The target is 4a-hydroxytetrahydrobiopterin dehydratase from Thermogymnomonas acidicola.

Target sequence: MRNVDLPGRDWVLVPERIRREFRFSSYEKAREFATRIAELAQKEGHHPDITLSYGRVTVELTTHDEMSVTEKDTGMARKIEELFRNMQQ

Starting nanobody, numbered sequentially along the chain: QVQLQESGGGLVQPGGSLRLSCAASGDISSVKRLGWYRQSPGKQRELVATIFSGGVIIHVYSVKGRFTISRENAKNAWYLQMNSLKPEDTGVYYCHALSNSGAESWGQGTQVTVSS

Predicted structure:
């Protein structure tokens, strides 16, 4: 298991991955966020597992060929948090 | 403008599997994203899964672990593998494509019925 700095207390370390739920007041806002995460991930070349539910987006990150959490994961998580903060403004 | 046609729907028992296919009339390698939506009786059309041009996938929670979206650019096609089907998965399934220009294309729909 690699020693990595989690991006904050809202990210949970689970076996081989980190995970966070992002909550929204509407399905439309959650869907927009999920879409923007996907667009960011394509640009950065590192793909989260993105699950959409009513009013929520769950993001899981792992580095598959390492079968562990690496700085690719925590770096992407920080960018996703910045995206979330920008959408809350 | 790309034309889309679904296939693979049908009647299946709970716990069963179906594989939906979407055939496109043109090149899908450069579209922004491809997707599957469904419409249950009396409800609005909802997202099931989408795959972006670079391979990033979004699934809705209700199908996570059961449905898998995939694409074959060489065949101008994408798929929805549906496992562990439940009665609440019953509905009309539509394939969807969003071009880089923002134009949307929809298929005509294929019926999926999950009933004992």
């Amino acid at each position: 298991m690699r020693n990595v700095d989690l991006p904050g207390r809202d990210w949970v370390l689970v076996p081989e991955r980190i995970r966070r739920e992002f909550r929204f007041s509407s399905y439309e806002k959650a869907r927009e966020f999920a879409t923007r995460i996907a667009e960011l991930a394509q640009k950065e070349g590192h793909h989260p597992d993105i699950t959409l539910s009513y009013g929520r987006v769950t993001v899981e990150l792992t580095t598959h060929d390492e079968m562990s959490v690496t700085e690719k994961d925590t770096g992407m998580a920080r960018k996703i948090e910045e995206l979330f903060r920008n959408m809350q403004q | 403008q790309v034309q889309l046609q679904e296939s693979g729907g049908g009647l299946v028992q709970p716990g069963g599997s179906l594989r939906l296919s979407c055939a496109a009339s043109g090149d899908i390698s450069s579209v922004k994203r491809l997707g599957w939506y469904r419409q249950s009786p009396g409800k609005q059309r909802e997202l099931v899964a989408t795959i972006f041009s670079g391979g990033v996938i979004i699934h809705v929670y209700s199908v996570k672990g059961r449905f898998t979206i995939s694409r074959e650019n060489a065949k101008n096609a994408w798929y929805l593998q549906m496992n562990s089907l439940k009665p609440e998965d019953t509905g009309v399934y539509y394939c969807h494509a969003l071009s880089n220009s923002g134009a949307e294309s929809w298929g005509q729909g294929t019926q999926v019925t999950v009933s004992s």

Every structure and every effect on binding described here comes from computation, not from experiment.

The first mutant changes the nanobody's Gly55 to Leu, in CDR2, and predicted binding is far weaker. Gly55 makes a backbone hydrogen bond to the target's Gln42, while the mutant cannot be placed reliably on the target. Glycine needs little room and allows unusual backbone angles, and leucine may be incompatible on either count.

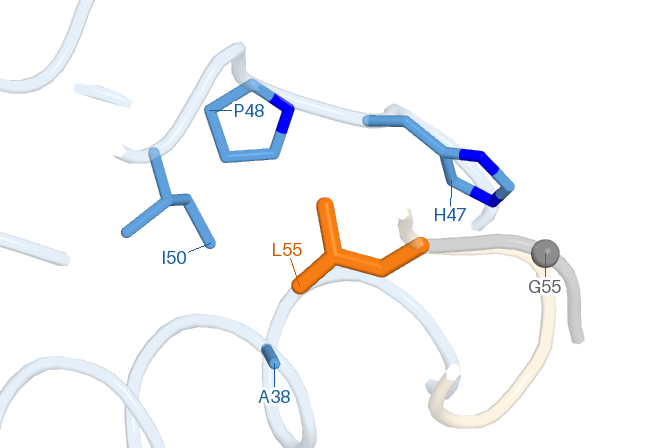
Gly55 to Leu, laid onto the earlier design's pose near the target's Ala38, His47, Pro48 and Ile50, with the old side chain gray, the new one orange and target residues blue. Here and below, any dashes link polar atoms that lie close in one sampled model; the text counts only contacts that most of the models share.

Phe52 to Asn, also in CDR2, scores below the starting design. The phenylalanine ring rests on Thr35, Ala38 and Gln42 of a target helix. Asparagine instead forms hydrogen bonds to Gln42 and the backbone of Ala38, and several nearby contacts rearrange. The new polar bonds apparently do not repay the loss of a broad nonpolar surface. The starting design stays.

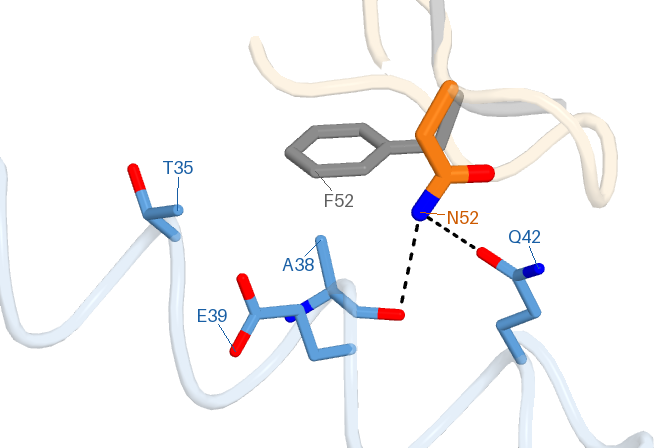
Phe52 to Asn, with the target's Thr35, Ala38, Glu39 and Gln42.

Changing Gly54 to Asn in the same loop is expected to hurt badly. Like its neighbor, Gly54 bonds to the target's Gln42 through its backbone, and the mutant has no convincing bound structure. Asparagine can often stand in for glycine in turns, so the result suggests a strict limit on space or backbone shape.

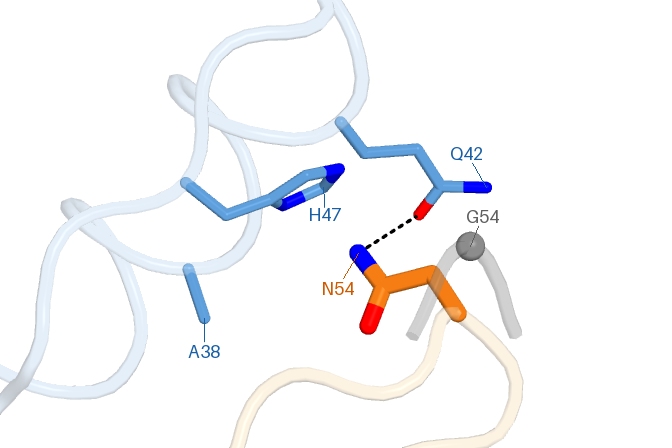
Gly54 to Asn, with the target's Ala38, Gln42 and His47.

With Val56 to Met, the design scores far below the starting sequence. This CDR2 valine nestles among the target's Ala38, Ala41, Gln42 and His47. Methionine is also hydrophobic, but its longer, flexible chain may not fit there, and the modelled complex becomes uncertain.

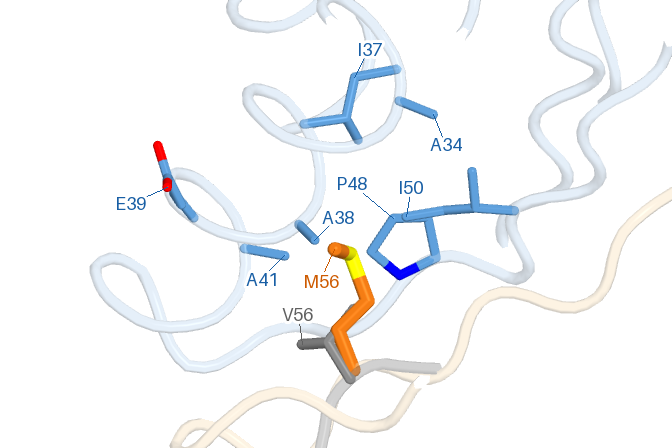
Val56 to Met, laid onto the earlier design's pose among target residues including Ala38, Ala41 and Ile50.

Arg33 to Tyr, in CDR1, is expected to help. The original arginine holds its positive charge close to the target's Arg31. Tyrosine only grazes Arg31 and Thr35, while the nanobody's framework Leu47 now packs against Arg31. Relief of charge repulsion is a likely source of the gain. This mutant becomes the best design so far, and Tyr33 is carried forward.

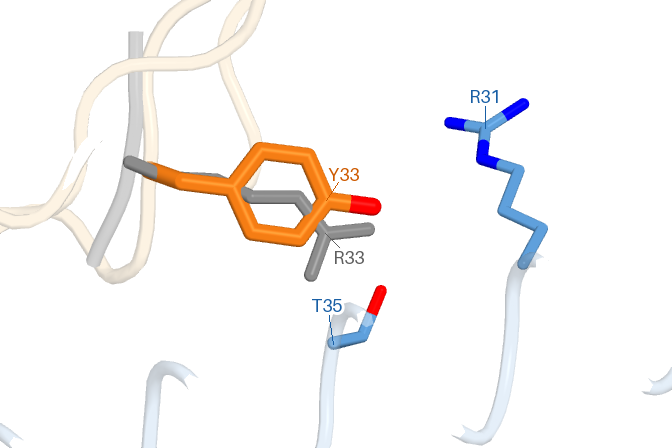
Arg33 to Tyr, with the target's Arg31 and Thr35.

Next door, Lys32 to Asp makes predicted binding much weaker. Lysine lies against the target's Glu39 and forms a salt bridge with it, whereas aspartate keeps no lasting contact. The mutation removes an attraction and introduces a charge that Glu39 would probably repel. Which charge suits CDR1 thus seems to depend on the particular target residue that each position faces.

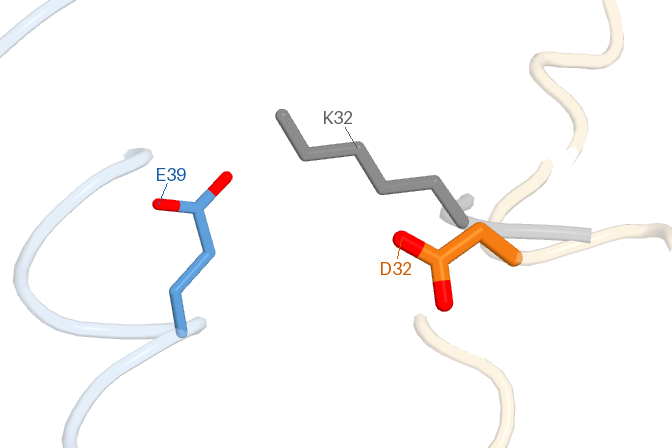
Lys32 to Asp, with the target's Glu39.

Val56 to Ile scores about level with the best design so far. In that design valine packs against the target's Ala38, Gln42 and His47, and isoleucine keeps these contacts while also reaching Ala41. Both side chains branch at the beta carbon, which may explain why the extra methyl group is tolerated. With no predicted gain, valine stays.

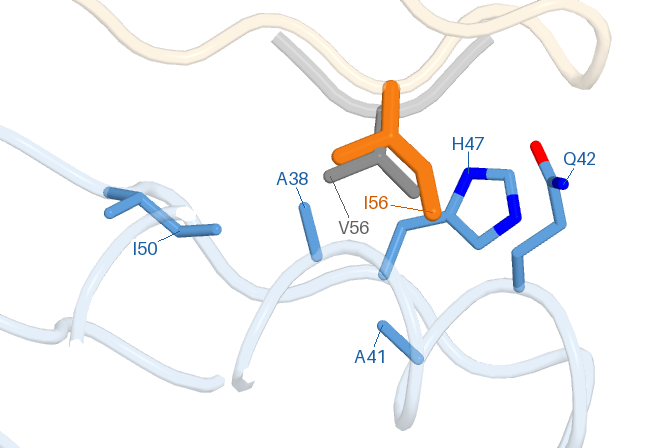
Val56 to Ile, with the target's Ala38, Ala41, Gln42, His47 and Ile50.

Phe52 to Tyr brings a large drop in predicted binding. The ring still lies on the target's Ala38 and Gln42 but no longer packs on Thr35. The only chemical difference is a hydroxyl group, which may shift the ring or be costly to bury without a partner. Being aromatic is apparently not enough here.

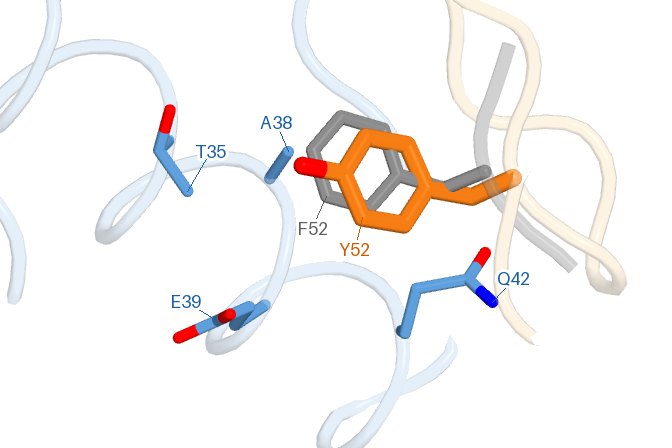
Phe52 to Tyr, with the target's Thr35, Ala38, Glu39 and Gln42.

The mutant carrying Val56 to Lys scores far below the best design so far. Valine's packing on the target's Ala38, Gln42 and His47 gives way to a complex that cannot be modelled with confidence. Lysine is long, like methionine, and also brings a charge to a site that seems to prefer a compact hydrocarbon.

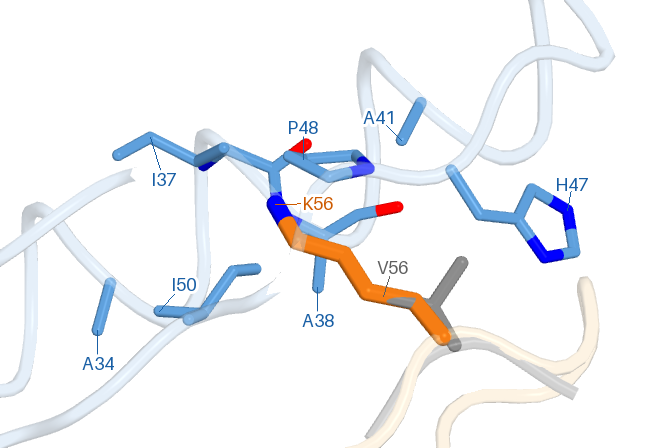
Val56 to Lys, laid onto the earlier design's pose among target residues including Ala38, Ala41 and His47.

Gly55 to Ser is expected to hurt severely. In the best design so far, this glycine only brushes the target's Gln42 and His47, yet the mutant has no dependable binding position. Since small serine fares poorly just as large leucine does, the loop probably needs glycine's backbone freedom or its complete lack of a side chain.

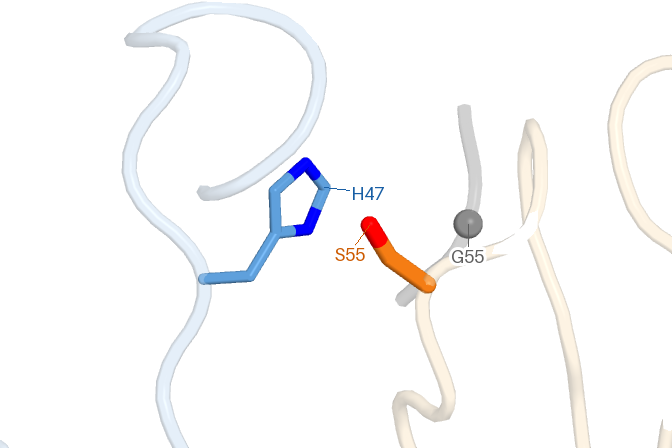
Gly55 to Ser, with the target's His47.

For Tyr33 to Lys, predicted binding is weaker. Tyrosine makes light contact with the target's Arg31 and Thr35, and lysine skims only Thr35. Both positively charged residues at this position score below tyrosine, which is consistent with a penalty for positive charge near Arg31, although the ring itself may also contribute. Tyr33 is kept.

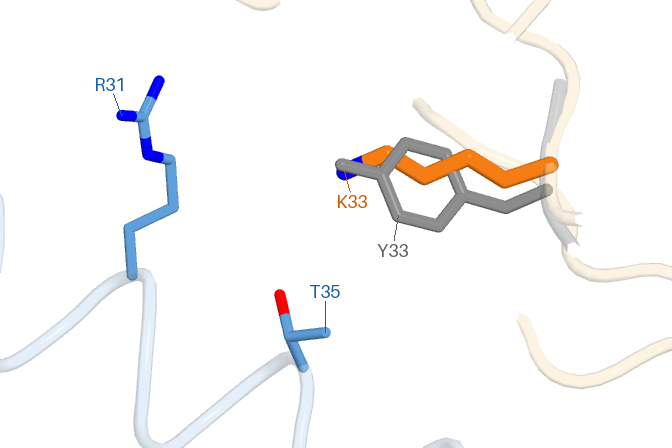
Tyr33 to Lys, with the target's Arg31 and Thr35.

Ile58 to Phe, in CDR2, scores much lower than the best design so far. Isoleucine packs between the target's Ala34, on the helix, and Ile50, on a strand. With phenylalanine, no trustworthy arrangement of the two proteins emerges. A rigid ring is plausibly too bulky for the space between those elements.

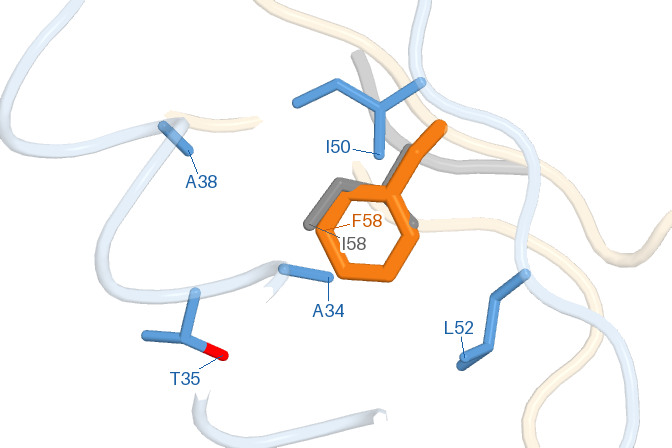
Ile58 to Phe, with the target's Ala34, Thr35, Ala38, Ile50 and Leu52.

Ser99 to Thr, in CDR3, scores above the best design so far. Neither residue touches the target consistently, so the contacts do not explain the gain. An effect on the loop's own conformation is possible but unproven. Thr99 joins Tyr33 in the design carried forward.

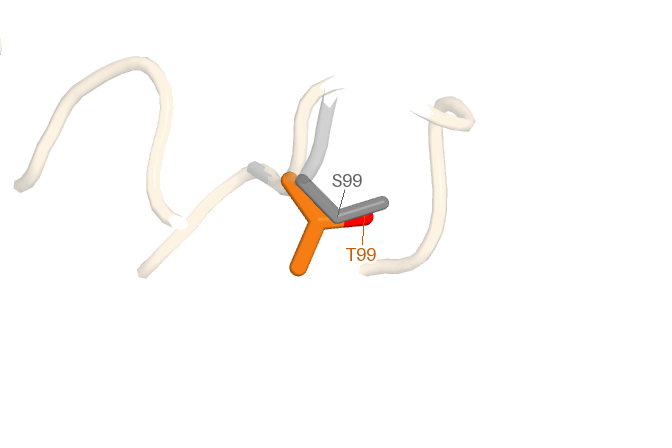
Ser99 to Thr, with no target residue close enough to be drawn.

Predicted binding falls steeply with Ile57 to Pro. This CDR2 isoleucine has only marginal contact with the target's Ile50, but the mutant's placement on the target is unreliable. Proline restricts the backbone and lacks an amide hydrogen, so it may distort the segment that positions the nanobody's Val56 and Ile58.

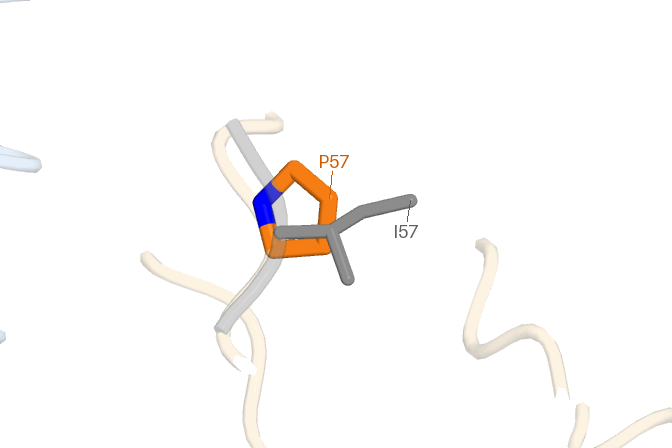
Ile57 to Pro, with no target residue close enough to be drawn.

His59 to Leu leaves predicted binding essentially unchanged. Both versions of this CDR2 residue make backbone-to-backbone hydrogen bonds with the target's Ile50 and Leu52, as paired strands do, which probably explains why the side chain matters little. In the framework, Tyr37 gains packing on the target's Arg31, and Lys64 loses a salt bridge to the target's Asp49. His59 is retained.

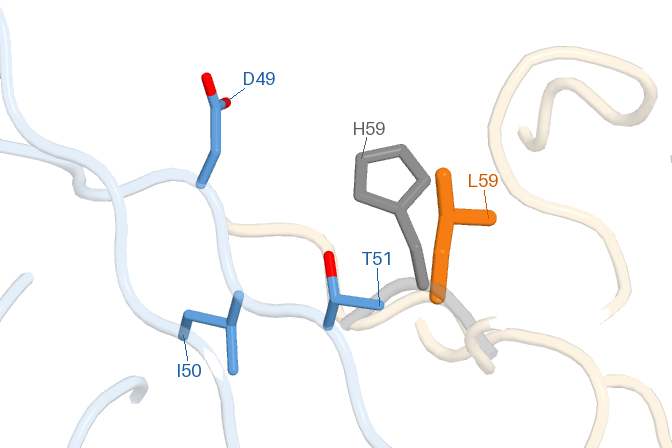
His59 to Leu, with the target's Asp49, Ile50 and Thr51.

Phe52 to His is expected to hurt considerably. Of phenylalanine's target partners, Thr35, Ala38 and Gln42, the smaller and more polar ring packs only on Ala38. The nanobody's Val56 also loses its packing on Gln42, while its Tyr33 gains a hydrogen bond to Arg31 and its Lys64 trades the target's Asp49 for Glu60. Asparagine, tyrosine and histidine all give up Thr35, suggesting that phenylalanine's fully nonpolar ring fits this stretch of helix best.

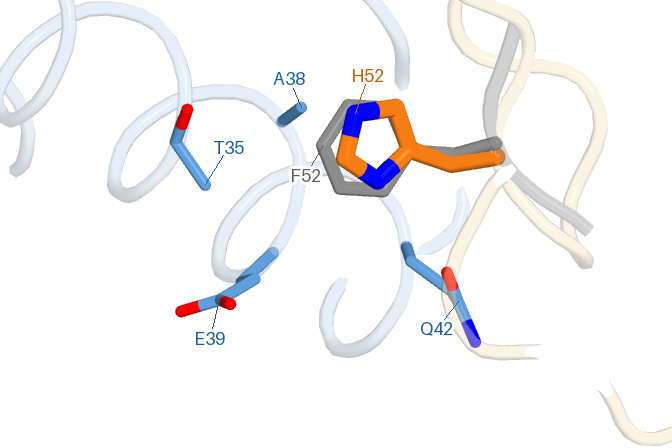
Phe52 to His, with the target's Thr35, Ala38, Glu39 and Gln42.

With Val31 to Ile, in CDR1, predicted binding is stronger. Neither side chain makes a persistent contact with the target, though the nanobody's Tyr37 gains packing on the target's Arg31. That packing also appears with Leu59, which brings no predicted gain, so the cause remains unclear. Ile31 is carried forward in the best design so far.

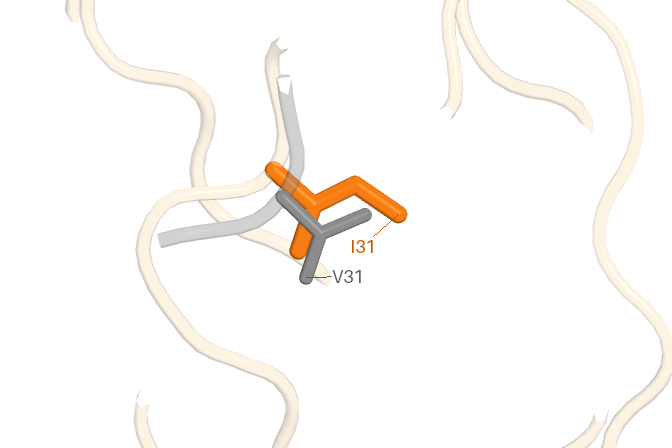
Val31 to Ile, with no target residue close enough to be drawn.

Ser53 to Arg, in CDR2, scores far below that design. Serine and arginine alike make only glancing contact with the target's Gln42, but the nanobody's Gly55 loses its backbone hydrogen bond to that residue. The large, charged side chain may unsettle the turn while offering nothing in exchange.

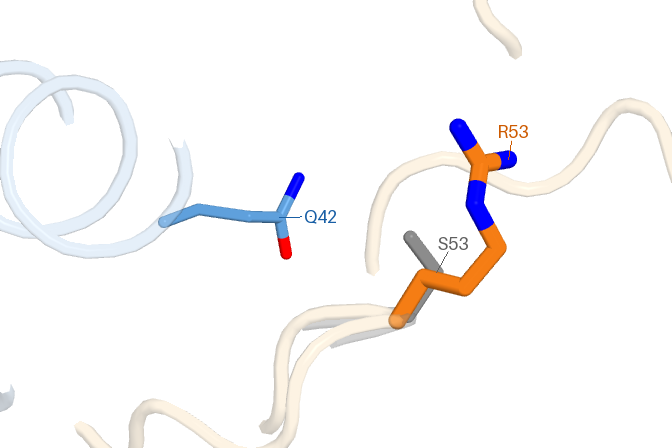
Ser53 to Arg, with the target's Gln42.

Val56 to Leu weakens predicted binding. Valine here packs on the target's Ala38, Ala41, Gln42 and His47, while leucine keeps only Ala38 and His47. The nanobody also loses Gly55's bond to Gln42, Lys32's packing on Glu39 and Lys64's packing on Thr51. Leucine is the same size as the tolerated isoleucine but branches farther from the backbone, so shape appears to matter as well as size.

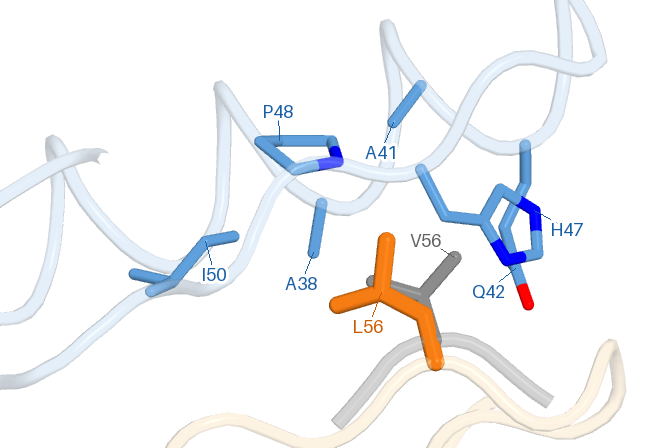
Val56 to Leu, with the target's Ala38, Ala41, Gln42, His47, Pro48 and Ile50.

The best design overall combines Val31 to Ile, Arg33 to Tyr and Ser99 to Thr. Its predicted binding is far stronger than that of the starting nanobody, and its interface is modelled with confidence.

Final sequence: QVQLQESGGGLVQPGGSLRLSCAASGDISSIKYLGWYRQSPGKQRELVATIFSGGVIIHVYSVKGRFTISRENAKNAWYLQMNSLKPEDTGVYYCHALTNSGAESWGQGTQVTVSS

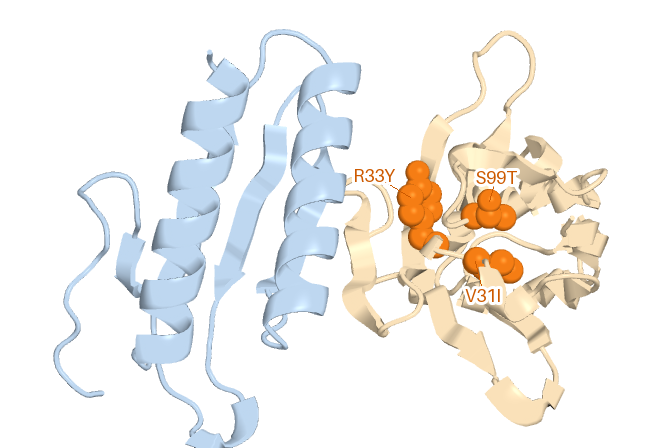
The whole final complex, with the target pale blue, the nanobody pale orange and the side chains that differ from the start as orange spheres.

Against this target, the predictions favor a closely fitted CDR2 that spans a helix and a neighboring strand. They call for phenylalanine at nanobody position 52, over the target's Thr35, Ala38 and Gln42, and for glycines at 54 and 55, whose backbones bond to Gln42. Position 56 suits a compact, beta-branched valine or isoleucine, and isoleucine at 58 fits against the target's Ala34, Ala38 and Ile50. The nanobody's residues 59 and 61 pair with the target strand through their backbones, with histidine or leucine acceptable at 59. Framework Tyr37 meets the target's Arg31, and Lys64 meets its Asp49 and Thr51, though neither is tested by mutation.

In CDR1, the predictions favor lysine at 32, opposite the target's Glu39, and uncharged tyrosine at 33, near its Arg31. They also prefer the nanobody's Ile31 and Thr99, for reasons the contacts leave open. They argue against negative charge at nanobody position 32, positive charge at 33, polar groups at 52, arginine at 53, replacing either glycine, long or differently branched chains at 56, proline at 57 and a bulky ring at 58.